# Side-chain swaps in a minibinder against a DM2 domain-containing protein

The starting design was a helical minibinder of 86 residues, lying with its first two helices against a DM2 domain-containing protein from Pseudomonadota.

Target sequence: MATKTTEKKAAAPKSAPKKETATKAASGTKPNALQQPLKPSPELAAIVGDNPLPRGEVVSKVWEHIKKHNLQNPENKREILADDKLKKIFGKDKCSMFEMNKHLAAHLKS

Starting design: SEEMIREAMRMLEIFLRFLDLMGERIPDDEEEDLEDRAWSLFEDFMDFYRDLKRHGVRRREFRRFMRRLRRELGRLMREFIRRYLQ

This is the structural model for those sequences.
Amino acid sequence: MATKTTEKKAAAPKSAPKKETATKAASGTKPNALQQPLKPSPELAAIVGDNPLPRGEVVSKVWEHIKKHNLQNPENKREILADDKLKKIFGKDKCSMFEMNKHLAAHLKS
Amino acid sequence: SEEMIREAMRMLEIFLRFLDLMGERIPDDEEEDLEDRAWSLFEDFMDFYRDLKRHGVRRREFRRFMRRLRRELGRLMREFIRRYLQ
């Protein structure tokens, strides 16, 4: 199965500070980078399962957990109040969605 | 349908890339209305995606939501570029 694309190589990934049209057109294989299945840490697997899955699916499953257990702070919905499972990922009792996103990335390995 | 789920997942991945870029450029200790608006839109999208996965949505509803999402995310991206990359 593992077809290797031999010609595609990362063009210099320089983001234009101006909104030029796609001069950096597809440094290439970016659709694949976020679709690559990633293995959850043991702590994250308690929420999303042991099977490797794409980052988007991880975030979706964590969101499902948050909604099922009503873990958003009702006075500030940007804040996630950790249950016992999320505490093991956050390392603390609460964090913002942006902090959570960083924690989730740290618990996923290719 | 599977096609709608795949389309939504592609958009979620784009959105997550944008959130990563915002986190890189906006200091962690700085509160920004742009981040608040991006979070609000992301929450709406995640709720929609959950409904799509759980029981599906009608195609017309899906198209309407995705059009809104693309429009609002595009507006946020342009504003981010103007403030933090220009």

Binder helix 1 ran past target Gly56, Arg55 and Val59 toward Phe98. Helix 2 set Trp39, Phe42 and Met46 against a patch that included target Trp63 and Met97, with salt bridges on either side. All structures and binding outcomes described here were computed, and none was checked by experiment.

## Step 1: W39F

W39F was predicted to bind more tightly than the starting design and became the running best. In helix 2, Phe39 kept the tryptophan's packing against target Trp63, Lys77, Arg78 and Met97 but gave up its hydrogen bond to the Lys77 backbone. The pose shifted, so the smaller ring may have let the helix settle better.

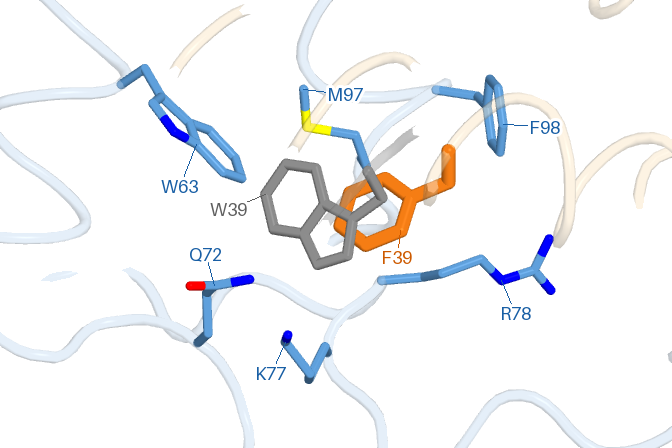
W39F among target Trp63, Lys77, Arg78 and Met97, with the old side chain gray, the new one orange and target residues blue. Dashes in these pictures mark polar contacts in a single prediction; the text follows the consensus of the predictions, so the two can differ.

## Step 2: R70Q

R70Q left predicted binding about the same and was not kept. Although the pose moved, neither arginine nor glutamine at this helix 3 position made lasting contact with the target.

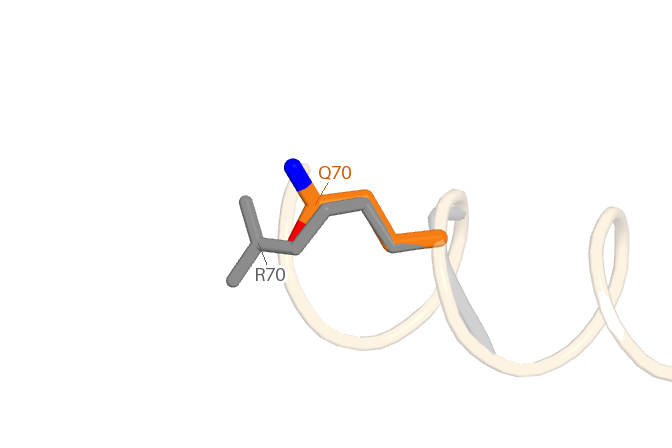
R70Q, with the old binder overlaid on the new pose and no target residue near enough to draw.

## Step 3: M22I

M22I gave a predicted gain and was carried forward. Met22 in helix 1 had lacked a stable partner, whereas isoleucine packed against target Phe98, a suitable surface for a branched hydrocarbon. The binder also shifted, bringing its Phe42 onto target Trp63 and its Tyr49 against target Glu57.

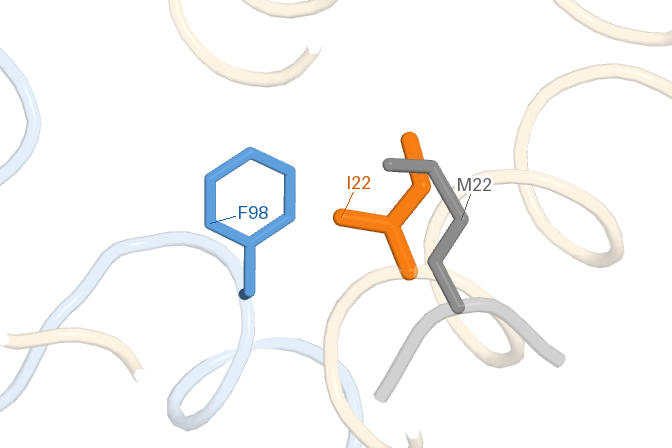
M22I beside target Phe98.

## Step 4: F39I

With F39I the design was predicted to bind more weakly, so Phe39 stayed. Isoleucine still met target Lys77, Arg78 and Met97 and reached Phe98, but it lost Trp63, as did binder Phe42. Binder Glu43 also lost its salt bridges. New backbone hydrogen bonds to target Arg78 apparently could not make up for the missing ring.

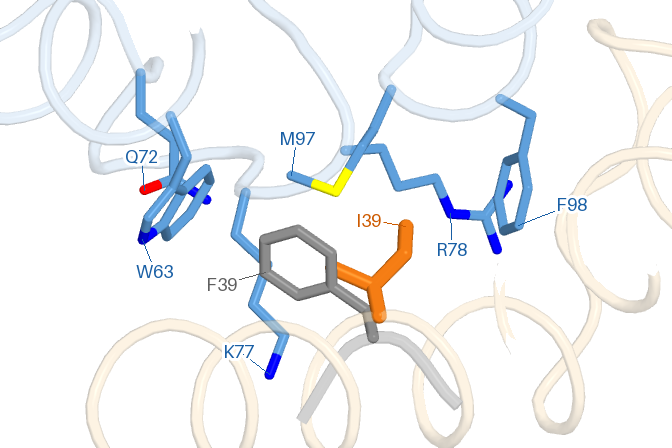
F39I among target Trp63, Lys77, Arg78, Met97 and Phe98.

## Step 5: F42V

F42V brought a large predicted loss and was discarded. Phe42 in helix 2 had spanned target Val59, Trp63 and Met97, while valine only grazed Met97. Binder Met46 picked up contact with target Val59, but the short side chain probably left this hydrophobic patch underfilled.

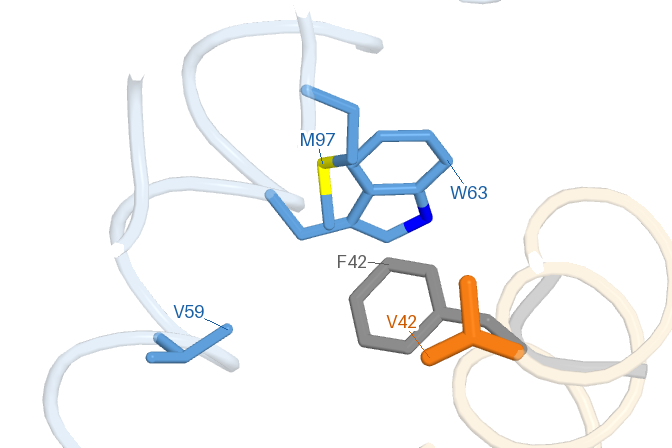
F42V facing target Val59, Trp63 and Met97.

## Step 6: M9L+L19S

M9L+L19S was predicted to bind more tightly, and both helix 1 swaps entered the running best. Leu9 lay against target Gly56 and Glu57, as methionine had. Ser19 largely surrendered the leucine's packing on target Met97 and Phe98, while binder Ala38 gained target Phe98 and binder Leu16 gained target Asn101. A smaller residue may have let its neighbours approach, but neither swap was tested alone.

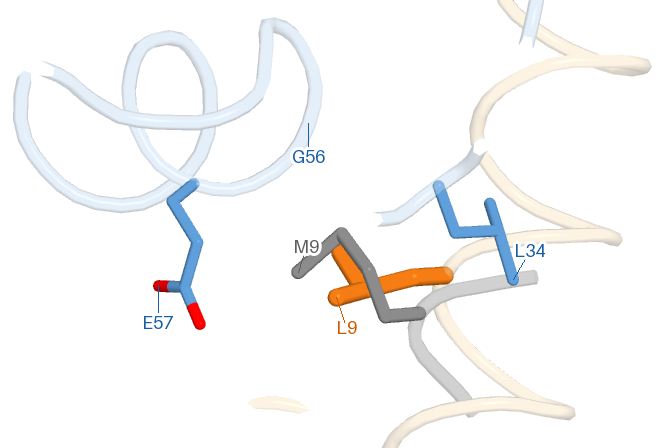
M9L near target Leu34, Gly56 and Glu57.

## Step 7: S19T

S19T made no clear difference to predicted binding, and serine remained. Threonine, larger by a methyl group, rested on target Phe98, which serine had only brushed. The added contact brought no evident benefit.

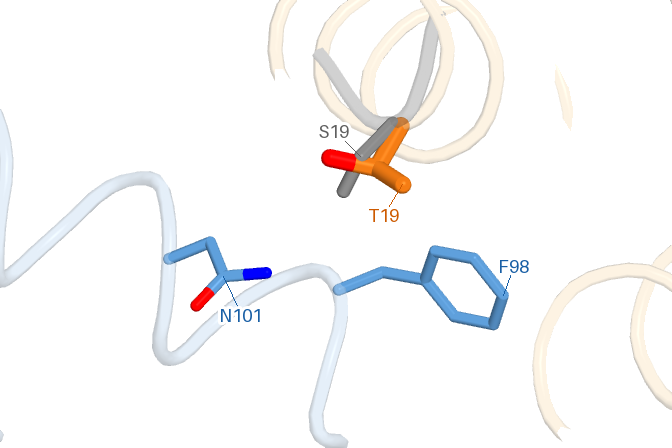
S19T near target Phe98 and Asn101, with the old binder overlaid on the new pose.

## Step 8: E30Q+F39W

E30Q+F39W was predicted to bind far more weakly and was dropped. Trp39 restored the hydrogen bond to the backbone of target Lys77, while loop residue 30 lost its faint touch on target Arg78. Binder Glu35 stopped packing on that arginine, and binder Asp28 lost its hydrogen bond to target Ser96. The bulkier ring, the removed charge or both may have unsettled the loop region.

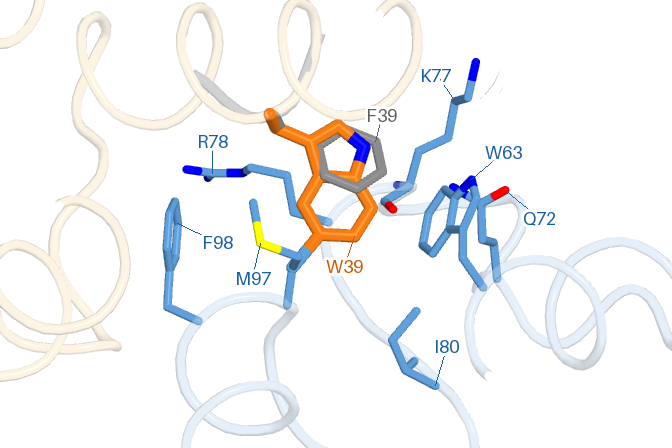
F39W among target Trp63, Lys77, Arg78 and Met97.

## Step 9: E43F

A large predicted loss followed E43F, so glutamate was retained. Glu43 in helix 2 had formed salt bridges with target Lys67 and Lys77, and phenylalanine traded these for packing on Trp63. Target Lys67 now paired with binder Asp47 but also lay near the like charge of binder Arg50. This lysine-lined edge seemed to suit an acid better than a ring.

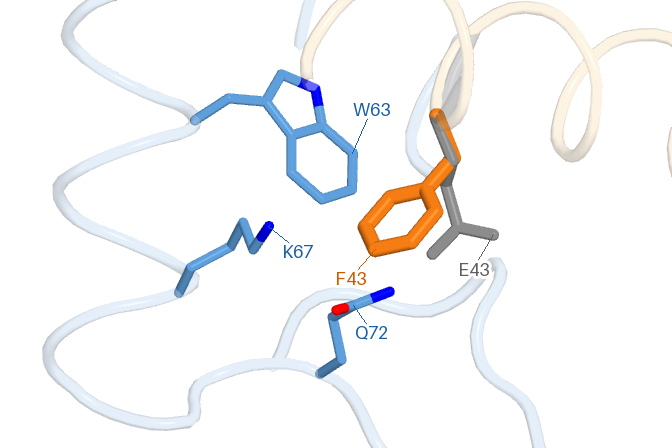
E43F near target Trp63, Lys67 and Gln72, with the old binder overlaid on the new pose.

## Step 10: L16G+R17L+I22Y

L16G+R17L+I22Y was predicted to bind much more weakly, and none of these helix 1 swaps was kept. Leu16 had covered target Arg55, Val59 and Asn101, whereas glycine scarcely reached Arg55. Binder position 17 had no lasting contact either way, and Tyr22 stayed on target Phe98. Glycine removes packing and destabilizes helices, making it the likeliest cause, though its effect was not isolated.

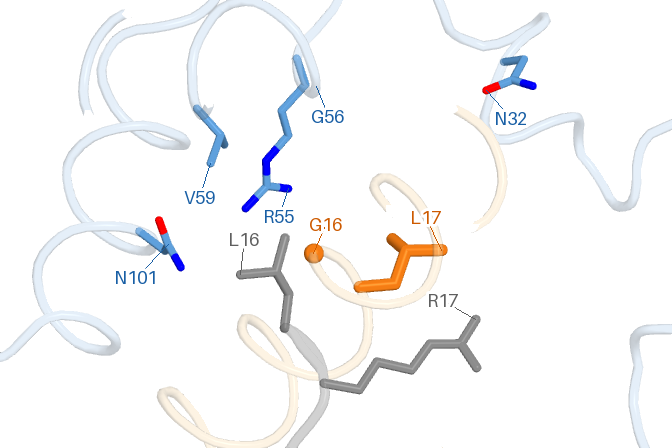
L16G and R17L near target Arg55, Val59 and Asn101.

## Step 11: D28E

Predicted binding held level with D28E, which was not adopted. Asp28 in the binder's loop had hydrogen-bonded to target Ser96 while lying near the like-charged Glu99. Glutamate did neither, so a lost bond and a relieved repulsion may have cancelled.

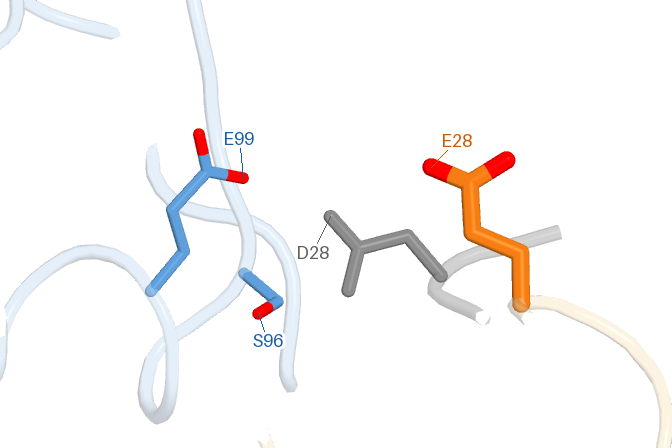
D28E near target Ser96 and Glu99.

## Step 12: L12F+G23A+E35L

L12F+G23A+E35L produced a predicted gain and became the running best. In helix 1, Phe12 extended the leucine's contact with target Gly56 to Val59, and Ala23 packed against target Phe98 and Lys102 where glycine had hardly touched. In helix 2, Leu35 gave up a salt bridge to target Arg78 but still lay against Arg78 and Phe98.

Elsewhere, binder Ser19 gained a hydrogen bond to target Asn101, and binder Glu24 a salt bridge to target Lys102. Added nonpolar surface and alanine's preference for helices could both have helped, but no single swap could be credited.

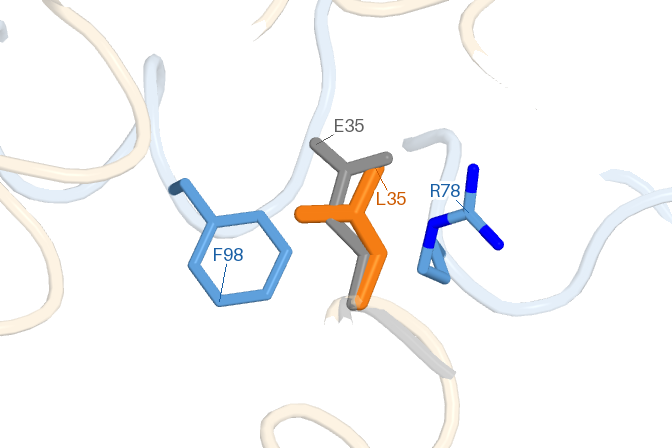
E35L beside target Arg78 and Phe98.

## Step 13: S19N

S19N was predicted to bind about as tightly as the running best and was set aside. Asparagine preserved the serine's hydrogen bond to target Asn101, bonded to the backbone of target Phe98 and packed against both. The contacts did not explain why this brought no gain.

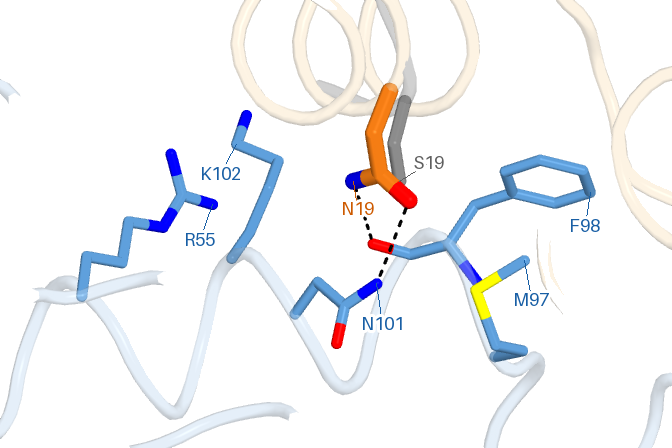
S19N among target Met97, Phe98, Asn101 and Lys102.

## Step 14: D28E

D28E, tried on the newer running best, was again neutral for predicted binding, and aspartate stayed. Glutamate still leaned on target Ser96 and remained near Glu99, but lacked the hydrogen bond to Ser96. That bond seemed to contribute little.

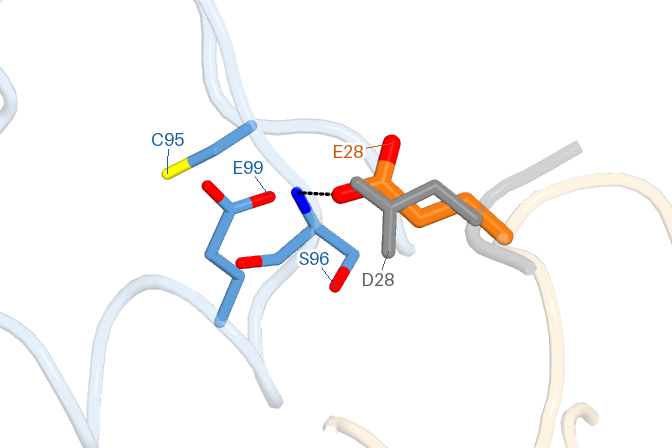
D28E beside target Cys95, Ser96 and Glu99.

## Step 15: E13Q

E13Q yielded neither a predicted gain nor a loss and was not kept. Glu13 in helix 1 had packed against target Leu34 and paired with Arg55, whereas glutamine only skimmed Arg55 and Gly56. The salt bridge may have been worth little, as is common where water competes for the charges.

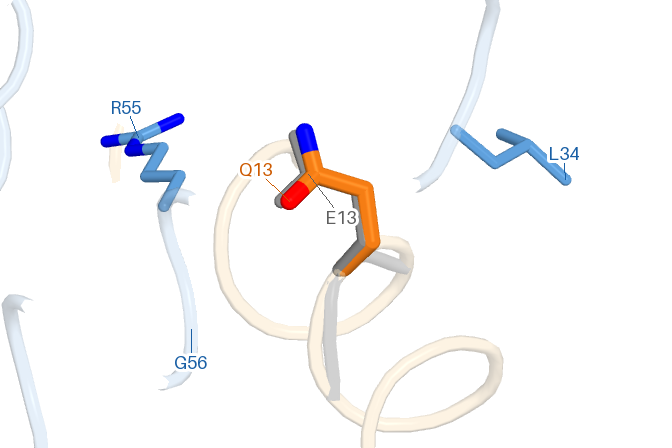
E13Q near target Leu34, Arg55 and Gly56.

## Step 16: F39W

F39W on its own was predicted to bind more weakly, leaving Phe39 in place. Tryptophan met the same target residues, Trp63, Lys77, Arg78 and Met97, and also reached Gln72. Together with steps 1 and 4, this suggested a site that suited an aromatic ring but accommodated the larger indole less well.

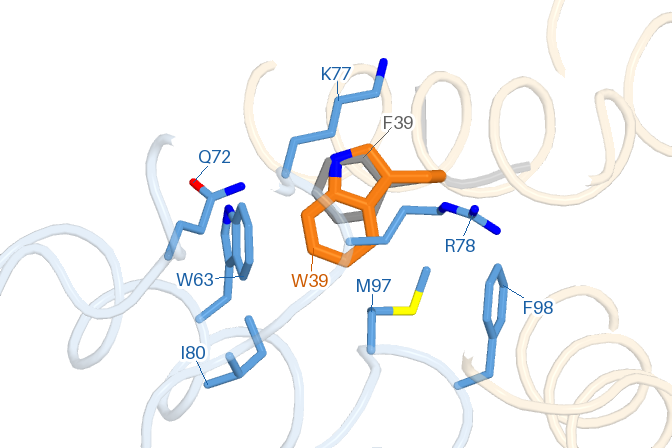
F39W among target Trp63, Gln72, Lys77, Arg78 and Met97.

## Step 17: E24Q

E24Q left predicted binding essentially unchanged and was not carried forward. Glu24 in helix 1 had lain along target Lys102 and formed a salt bridge with it, while glutamine made only glancing contact. This ion pair also appeared dispensable.

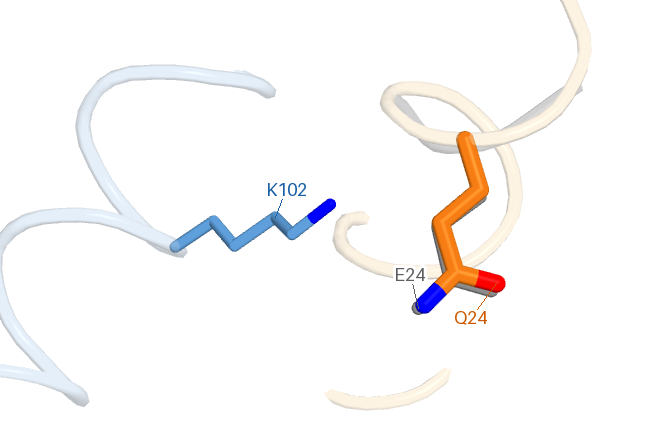
E24Q beside target Lys102.

## Step 18: R17Q+L35Q+Y49F

R17Q+L35Q+Y49F roughly matched the running best in predicted binding and did not replace it. Binder Gln17 lost most of the arginine's contact with target Leu34, and binder Gln35 kept the packing on target Arg78 and Phe98. Phe49 stayed against target Glu57 and Ser60 without the tyrosine's hydrogen bond to Glu57. The preserved packing may have sufficed, although opposing effects could have been hidden.

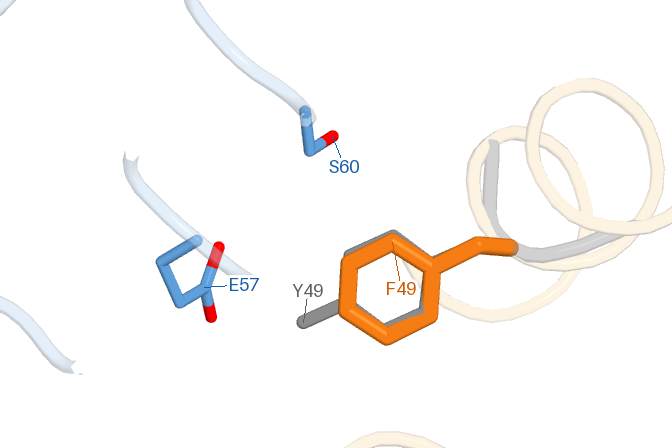
Y49F near target Glu57 and Ser60, with the old binder overlaid on the new pose.

## The final design and what the target favors

The best design was the one from step 12, carrying M9L+L12F+L19S+M22I+G23A+E35L+W39F. It was predicted to bind far more tightly than the starting design, with a confidently modelled interface.

Final design: SEEMIREALRMFEIFLRFSDLIAERIPDDEEEDLLDRAFSLFEDFMDFYRDLKRHGVRRREFRRFMRRLRRELGRLMREFIRRYLQ

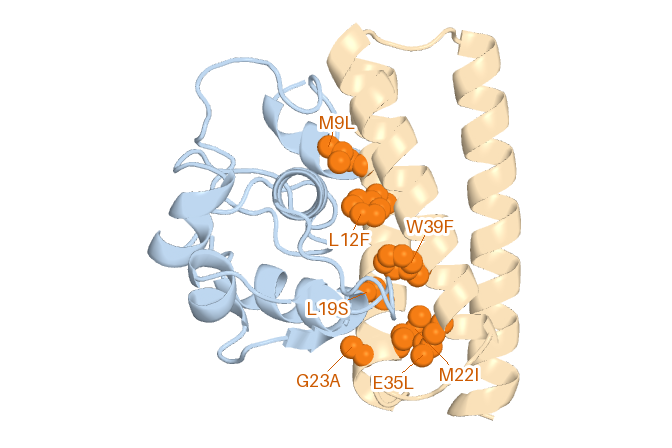
The final complex, with the target pale blue, the binder pale orange and side chains that differ from the start as orange spheres.

The predictions favored a hydrophobic centre with carefully sized side chains. Phenylalanine was the best residue tried at binder positions 39 and 42, over target Trp63 and Met97. Ile22 suited target Phe98, which was also flanked by binder Ala23, Leu35 and Ala38, while binder Phe12 and Leu16 covered target Val59. Support for the choices at positions 12, 16, 23 and 35 came only from combined swaps. At binder position 19, the small polar residues serine, threonine and asparagine served about equally.

At the rim, the predictions favored an acid at binder position 43, facing the target's lysines, whereas the charges at 13 and 24 could each be removed. They argued against tryptophan or isoleucine at 39, valine at 42, phenylalanine at 43 and, less certainly, glycine at 16. Extra hydrogen bonds alone were a poor guide to tighter predicted binding.